Binder design against Activator of Hsp90 ATPase homologue 1/2-like C-terminal domain-containing protein

Target sequence: MSEKEKITIEATVNVNVKKVWEYWTEPECIKRWNTASEDWHTTIAENDLRVGGKFLSRMEAKDGSFGFDFGGVYDEVELHKLISYTLGDERKVRIIFEENGNKTEITEIFEAESENSVELQKNGWQSILDNFKKYSEEAAK

Starting minibinder sequence: QTLNLFGTKITEEELDEMERDPEVGIRMLAKVIRSKAERLAEEGDIKKANFGIALFSRAAMFARRLLYNNPSKLIGIIREVMRRQ

The predicted pose of the binder on its target:
């Protein structure tokens, strides 16, 4: 059996887990953080946060060159602790939220796609997670 | 003759091949995004370079679905981008 390669990224967010969960899951918040470049924006964000529910983010380059849907179906939802979902190509993603006082430790584990190196994918996904950290810490002020 | 998307030249033959073979389309899209990311990194814009890769990595399922179900739609998007440049 050939197991898909899994990539782990992490962030420490200086915001309590209840606010982190809100920022991670509310569509209007998702639109603000899930692009890490001024060249892109999210025009649609929908999130049915329950086991079997679907989410969708429509991400578009502002110059009109590319537009993609990022979406999946939730496998696990444990309030303030865990989200996991399956993408349309069956790649799995798991996000763990661990409360640490007034901070939240986020661990995100995702299965790699086959076109780019592991390191490129890790750096890319980490940049979005870092943007979430930045957004959350600013929004909580 | 050749179309220039994000500094990556794409020939008319390659566009036709993308329409016939979805795997060519996926590899071409990945190549375009990597080429732009490399250029951005050389210019010192690491965040933009990383985000482009992340976008492809997250959306690879969508690109595959589009190419396998409706390759003309992706080709149309690419041509539209080139026309606007």
């Amino acid at each position: 059996m050939s197991e898909k390669e899994k990539i782990t990224i992490e962030a420490t967010v200086n915001v309590n887990v209840k606010k982190v969960w809100e920022y991670w899951t509310e569509p209007e918040c998702i639109k603000r953080w899930n692009t890490a470049s001024e060249d892109w924006h999210t025009t649609i964000a929908e999130n049915d946060l329950r086991v079997g529910g679907k989410f969708l983010s429509r991400m578009e380059a502002k110059d009109g060159s590319f537009g993609f849907d990022f979406g999946g179906v939730y496998d696990e939802v444990e309030l303030h602790k865990l989200i996991s979902y399956t993408l349309g190509d069956e790649r799995k993603v798991r996000i763990i939220f661990e409360e640490n006082g007034n901070k939240t430790e986020i661990t995100e584990i995702f299965e790699a796609e086959s076109e780019n190196s592991v390191e490129l994918q890790k750096n890319g996904w980490q940049s979005i997670l870092d943007n979430f950290k930045k957004y959350s810490e600013e929004a909580a002020k | 003759q050749t179309l220039n998307l994000f500094g990556t030249k794409i020939t008319e033959e390659e566009l036709d091949e993308m329409e016939r073979d979805p795997e060519v389309g996926i590899r071409m899209l990945a190549k375009v995004i990597r080429s732009k990311a490399e250029r951005l990194a050389e210019e010192g814009d690491i965040k933009k370079a990383n985000f482009g890769i992340a976008l492809f990595s997250r959306a690879a399922m969508f690109a595959r679905r589009l190419l396998y179900n409706n390759p003309s739609k992706l080709i149309g998007i690419i041509r539209e981008v080139m026309r606007r440049q």

All structures and outcomes here come from computer prediction, not from laboratory measurement.

1. Q: In binder helix 3, R58 lies against target F70, W125 and I128 and forms a salt bridge with target E108, while F62 touches target D69. How does R58F/F62E fare? A: It ranks lower than the starting design, which remains the running best. The variant cannot be placed reliably on the target. Losing the salt bridge or bringing an acid near target D69 could be responsible, but the effects cannot be separated.

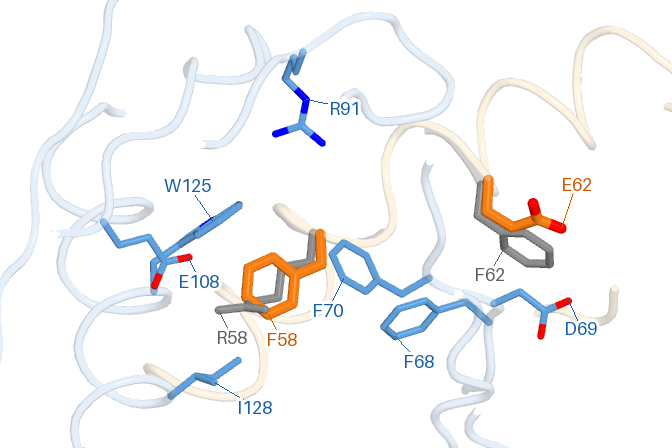
R58F/F62E near target D69, F70, E108 and W125, with old side chains gray, new ones orange and target residues blue. Only one of the repeated predictions is pictured each time, with dashes for its possible hydrogen bonds; the text goes by what most predictions agree on, which may be fewer bonds.

2. Q: Binder A63, in helix 3, only grazes target F68. What does A63K do? A: Predicted affinity decreases, and alanine stays. No dependable binding arrangement emerges, so the cause is uncertain. A long, charged side chain may fit poorly beside the target's aromatic ring.

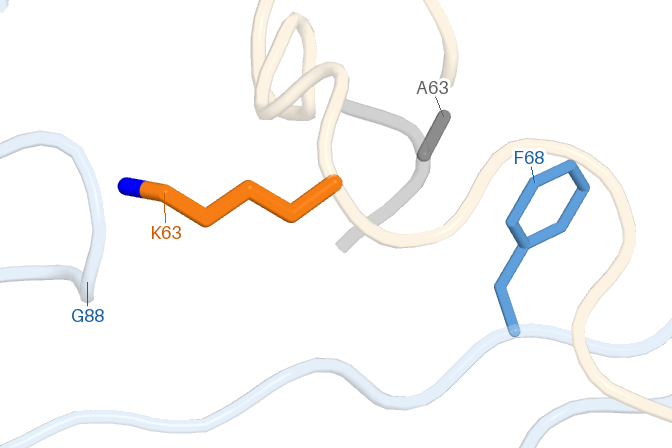
A63K overlaid on the earlier design's pose, with target F68 and G88.

3. Q: Binder F62 in helix 3 rests on target D69, and binder I78 in helix 4 has no consistent target contact. What follows from F62D/I78L? A: A predicted gain makes this the running best. D62 touches target F68 and hydrogen bonds to the backbone of target D69, despite the neighbouring negative charges. L78 reaches target F66, while binder K48 loses its salt bridge with target D39. The backbone bond, the added nonpolar contact or both may account for the gain.

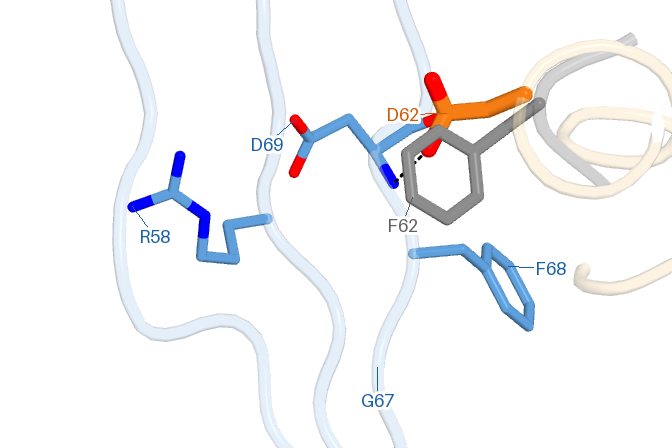
F62D beside target G67, F68 and D69.

4. Q: Binder F6, in a loop, contacts target W40, A61 and F66. How does F6W compare? A: It ranks about the same and is not kept. W6 retains target W40 and A61 and gains a hydrogen bond to target D63, but gives up target F66. The exchange may simply cancel out.

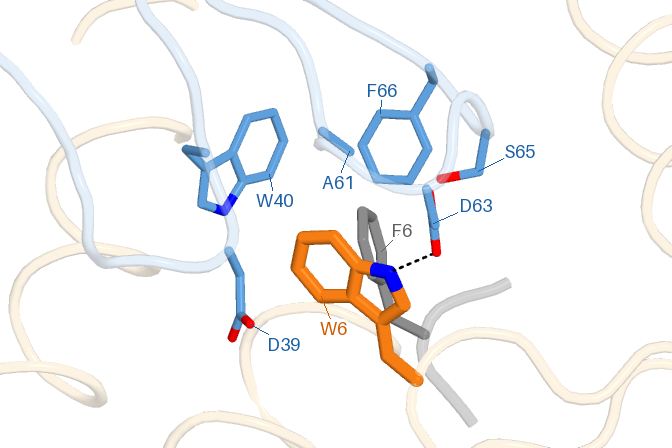
F6W with target W40, A61, D63 and F66.

5. Q: Binder F56 in helix 3 lies against target E115. What happens with F56K? A: The predicted loss is large, so phenylalanine stays. Although lysine could in principle pair with glutamate, the modelled complex is too uncertain to show its contacts. The ring may supply packing that a flexible, charged chain cannot replace.

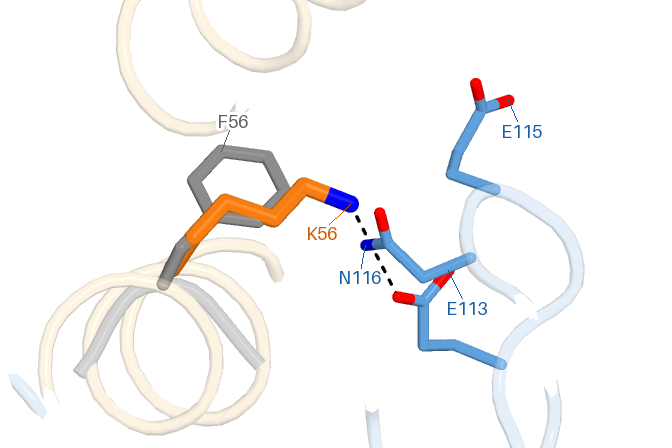
F56K next to target E113, E115 and N116.

6. Q: Binder G52 in helix 3 makes no lasting contact with the target. What is the effect of G52Y? A: Predicted affinity increases greatly, and the variant becomes the running best. Y52 hydrogen bonds to target D39 and W40 and rests against the latter. Binder I33 also meets target F68, although a few contacts elsewhere disappear. Tyrosine probably fills unused space beside the target's tryptophan, and replacing glycine may also steady the helix.

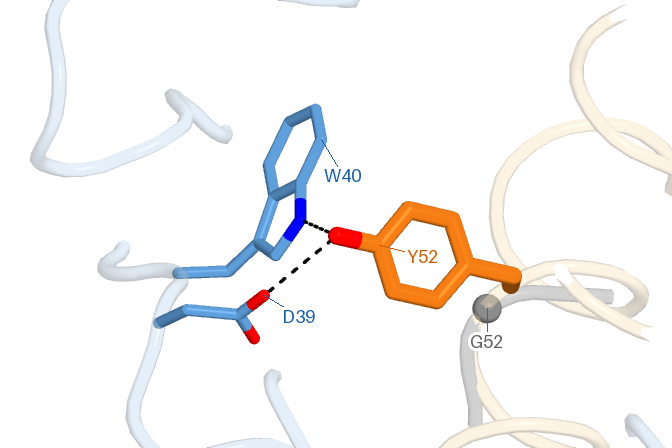
G52Y alongside target D39 and W40.

7. Q: In the running best, R58 of helix 3 touches target F70, W125 and I128. Where does R58H rank? A: It comes out about level, and arginine is retained. H58 keeps target F70 and W125 but not I128, while binder F51 picks up target M59 and binder S57 picks up target W125. This suggests that packing against the aromatic rings matters more here than a full positive charge.

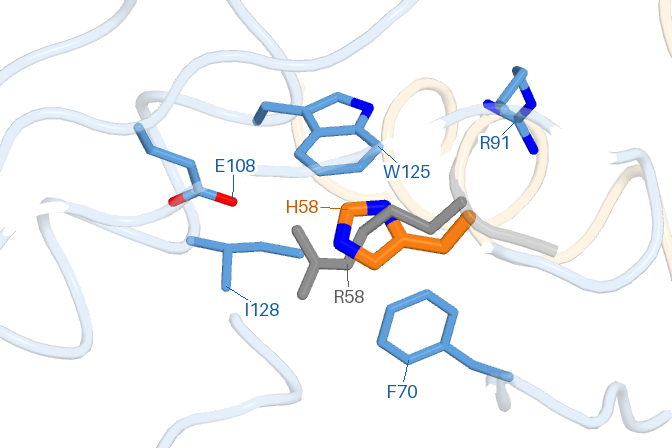
R58H among target F70, W125 and I128.

8. Q: In binder helix 3, Y52 hydrogen bonds to target D39 and W40, and D62 to the backbone of target D69. What does Y52K/D62R bring? A: It ranks far lower, and neither substitution is carried forward. Both put positive charge near target acids, yet the prediction gives no trustworthy placement. Charge pairing may be a poor replacement for the existing packing and hydrogen bonds, though this variant cannot apportion the loss.

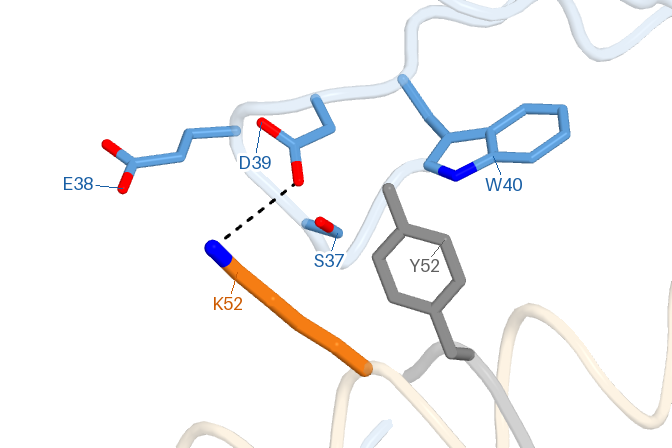
Y52K near target E38, D39 and W40.

9. Q: Along binder helix 3, L55 contacts target W40, M59 and F68, and R58 contacts target F70, W125 and I128. How does L55I/R58I perform? A: The pair is expected to reduce affinity and is dropped. I55 keeps the same partners, but I58 misses target I128, and binder I33 leaves target F68. Isoleucine branches close to the backbone, which could disturb the helix or its fit at either position.

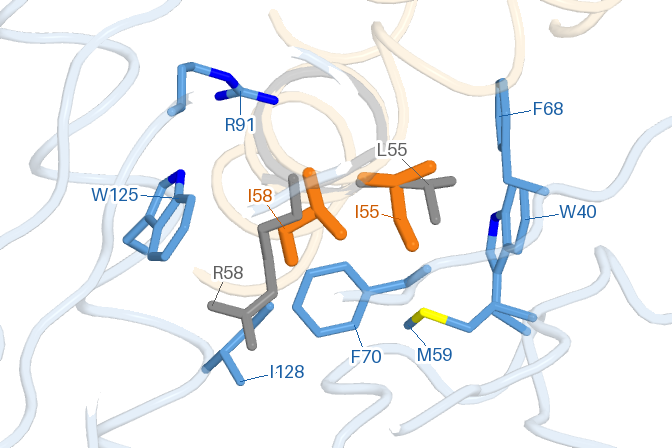
L55I/R58I with target W40, M59, F68, F70, W125 and I128.

10. Q: Binder R27 in helix 2 brushes target E115, while binder L55 in helix 3 sits against target W40, M59 and F68. What comes of R27P/L55F? A: There is a large predicted loss, and the running best stands. Both positions keep their partners, although binder I33 loses target F68 and binder F51 loses target S37. These modest shifts explain little. Proline may distort helix 2, or phenylalanine may crowd its site.

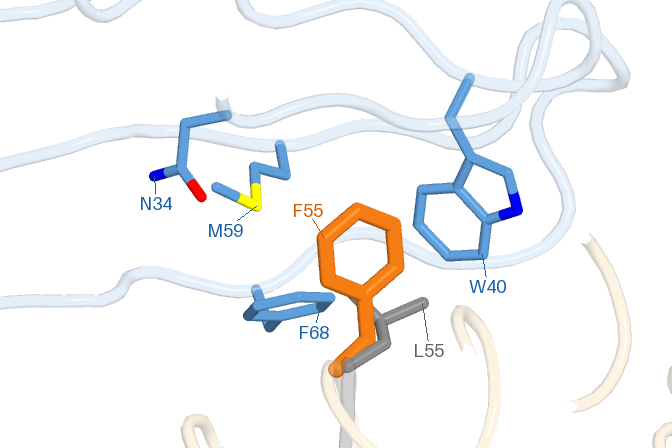
L55F amid target W40, M59 and F68.

11. Q: Binder F51 in helix 3 nestles among target T35, A36, S37, W40 and I128. What does F51Y change? A: Predicted affinity is essentially unchanged, so F51 stays. Tyrosine touches the same residues, which suggests that the shared ring does the work and the hydroxyl adds little.

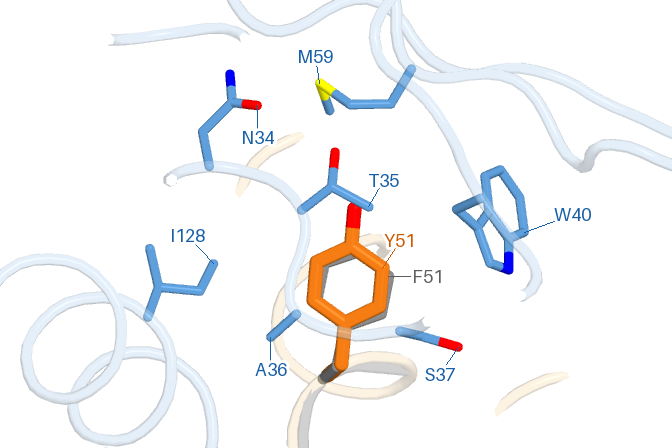
F51Y by target T35, A36, S37, W40 and I128.

12. Q: Binder I33 in helix 2 leans on target F68. How does I33Y rank? A: It roughly ties with the running best and is not adopted. Y33 makes only glancing contact with target W40, F66 and F68, and binder L55 loses target M59. A wider but looser contact appears to offer no advantage.

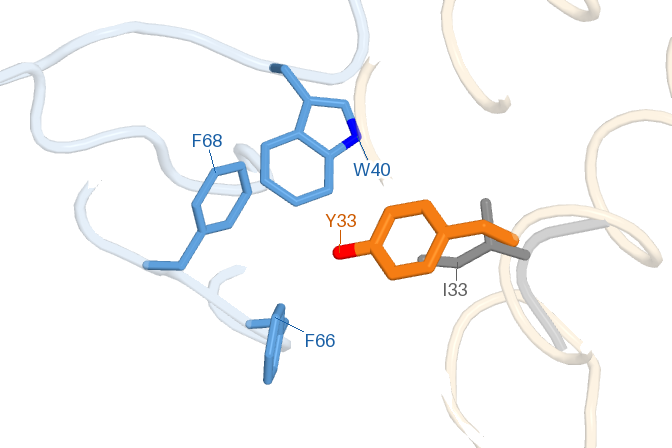
I33Y near target W40, F66 and F68.

13. Q: Binder Y52 in helix 3 rests on target W40 and hydrogen bonds to it and to target D39. What does Y52K do alone? A: Predicted affinity decreases, and tyrosine is kept. K52 forms a salt bridge with target D39 but no longer engages target W40, and several other contacts shift. The charge pair apparently cannot make up for the ring. The loss is smaller than with Y52K/D62R, suggesting that D62R adds a cost in that pair.

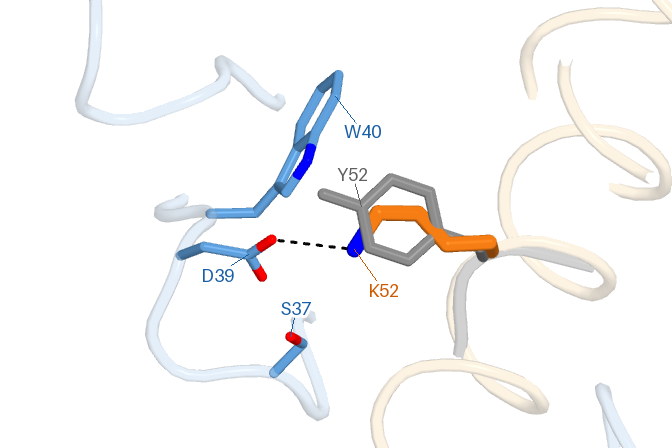
Y52K with target S37, D39 and W40.

14. Q: Starting again from binder Y52, with its contacts to target D39 and W40, how does Y52W compare? A: The ranking hardly moves, and Y52 remains. W52 lies against target W40 without either hydrogen bond. Taken with the glycine and lysine results, this points to aromatic packing as the main contribution of the position.

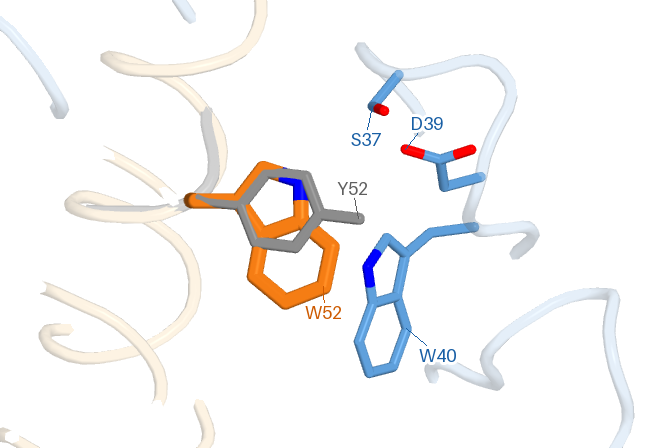
Y52W beside target S37, D39 and W40.

15. Q: Binder K48 in helix 3 touches target E38 and forms a salt bridge with it. What results from K48R? A: No clear change in affinity is predicted, so lysine stays. R48 pairs with target D39 instead. This acidic target loop seems to accept either positive side chain.

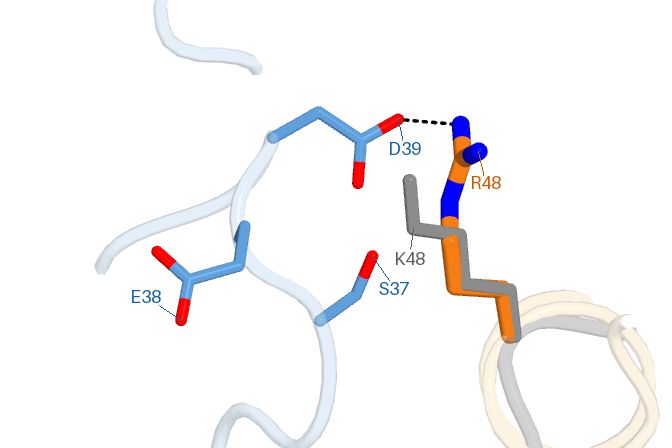
K48R next to target E38 and D39.

16. Q: In binder helix 3, F51 contacts target T35, A36, S37, W40 and I128, and Y52 engages target D39 and W40. How does F51K/Y52F fare? A: It is expected to reduce affinity sharply and is set aside. K51 keeps only target A36 and adds a hydrogen bond to target N131. F52 still touches target W40 but lacks tyrosine's hydrogen bonds. Lost packing at binder position 51 is a plausible cause, though neither substitution is tested alone.

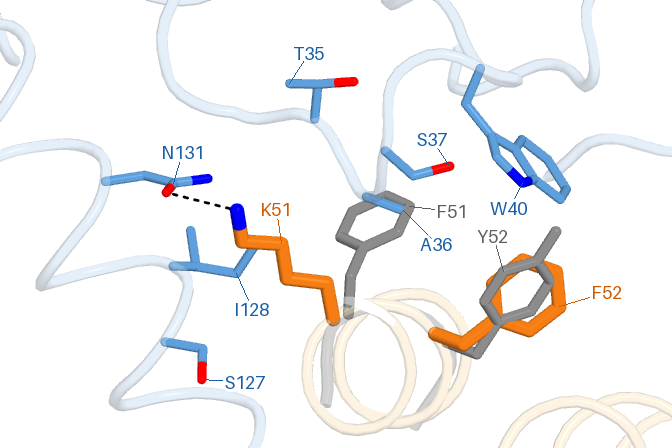
F51K/Y52F among target A36, W40, I128 and N131.

17. Q: Binder M61 in helix 3 lies against target G88 and D89. What is the effect of M61G? A: The variant ranks higher and becomes the running best. The backbone of G61 hydrogen bonds to target D89. Binder D62 gains a hydrogen bond to the backbone of target G71, and its charge is no longer close to that of target D69. Binder S57 also settles against target Q121. Removing the side chain probably lets the helix sit more snugly against the target loop.

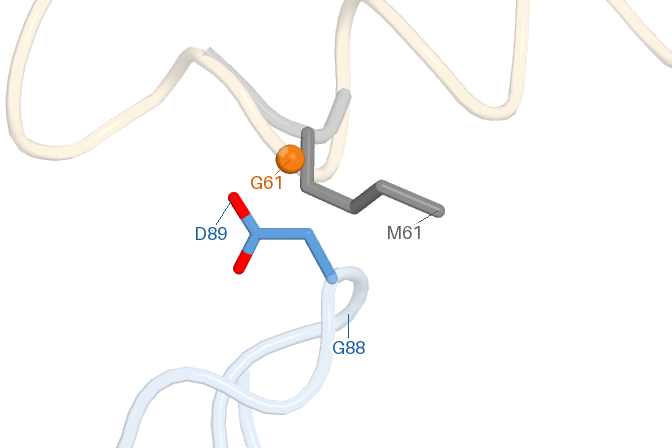
M61G alongside target G88 and D89.

The overall best design carries G52Y/M61G/F62D/I78L. It ranks far higher than the starting design, and its interface is predicted with confidence.

Final sequence: QTLNLFGTKITEEELDEMERDPEVGIRMLAKVIRSKAERLAEEGDIKKANFYIALFSRAAGDARRLLYNNPSKLIGILREVMRRQ

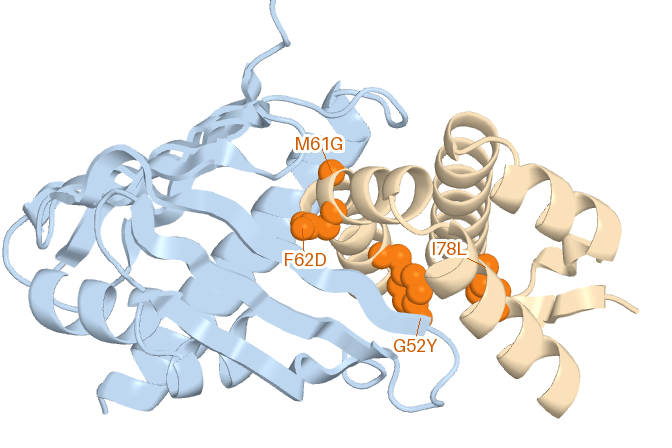
The whole final complex, with the target pale blue, the binder pale orange and side chains that differ from the start as orange spheres.

The predictions favor a binder whose helix 3 carries most of the interface, presenting aromatic and nonpolar side chains around target W40. Binder position 51 suits phenylalanine or tyrosine, and position 52 suits tyrosine or tryptophan. Binder L55 spans target W40, M59 and F68, and binder F56 covers target E113 and E115. At binder position 58, either arginine or histidine can lie against target F70 and W125.

Further along that helix, the predictions favor glycine at position 61, next to target D89. Aspartate at binder position 62, bonding to the target backbone, and leucine at position 78, touching target F66, are favored as a pair. Lysine or arginine at binder position 48 complements target E38 or D39. Binder R34 hydrogen bonds to target E115 and N116, and binder S57 to target R91, Q121 and W125, although no variant tests either position.

The predictions disfavor lysine at binder positions 52, 56 and 63, and a nearby target acid is not reason enough to trade a packed ring for a positive charge. They also disfavor R58F/F62E, Y52K/D62R, L55I/R58I, R27P/L55F and F51K/Y52F, each as a combination.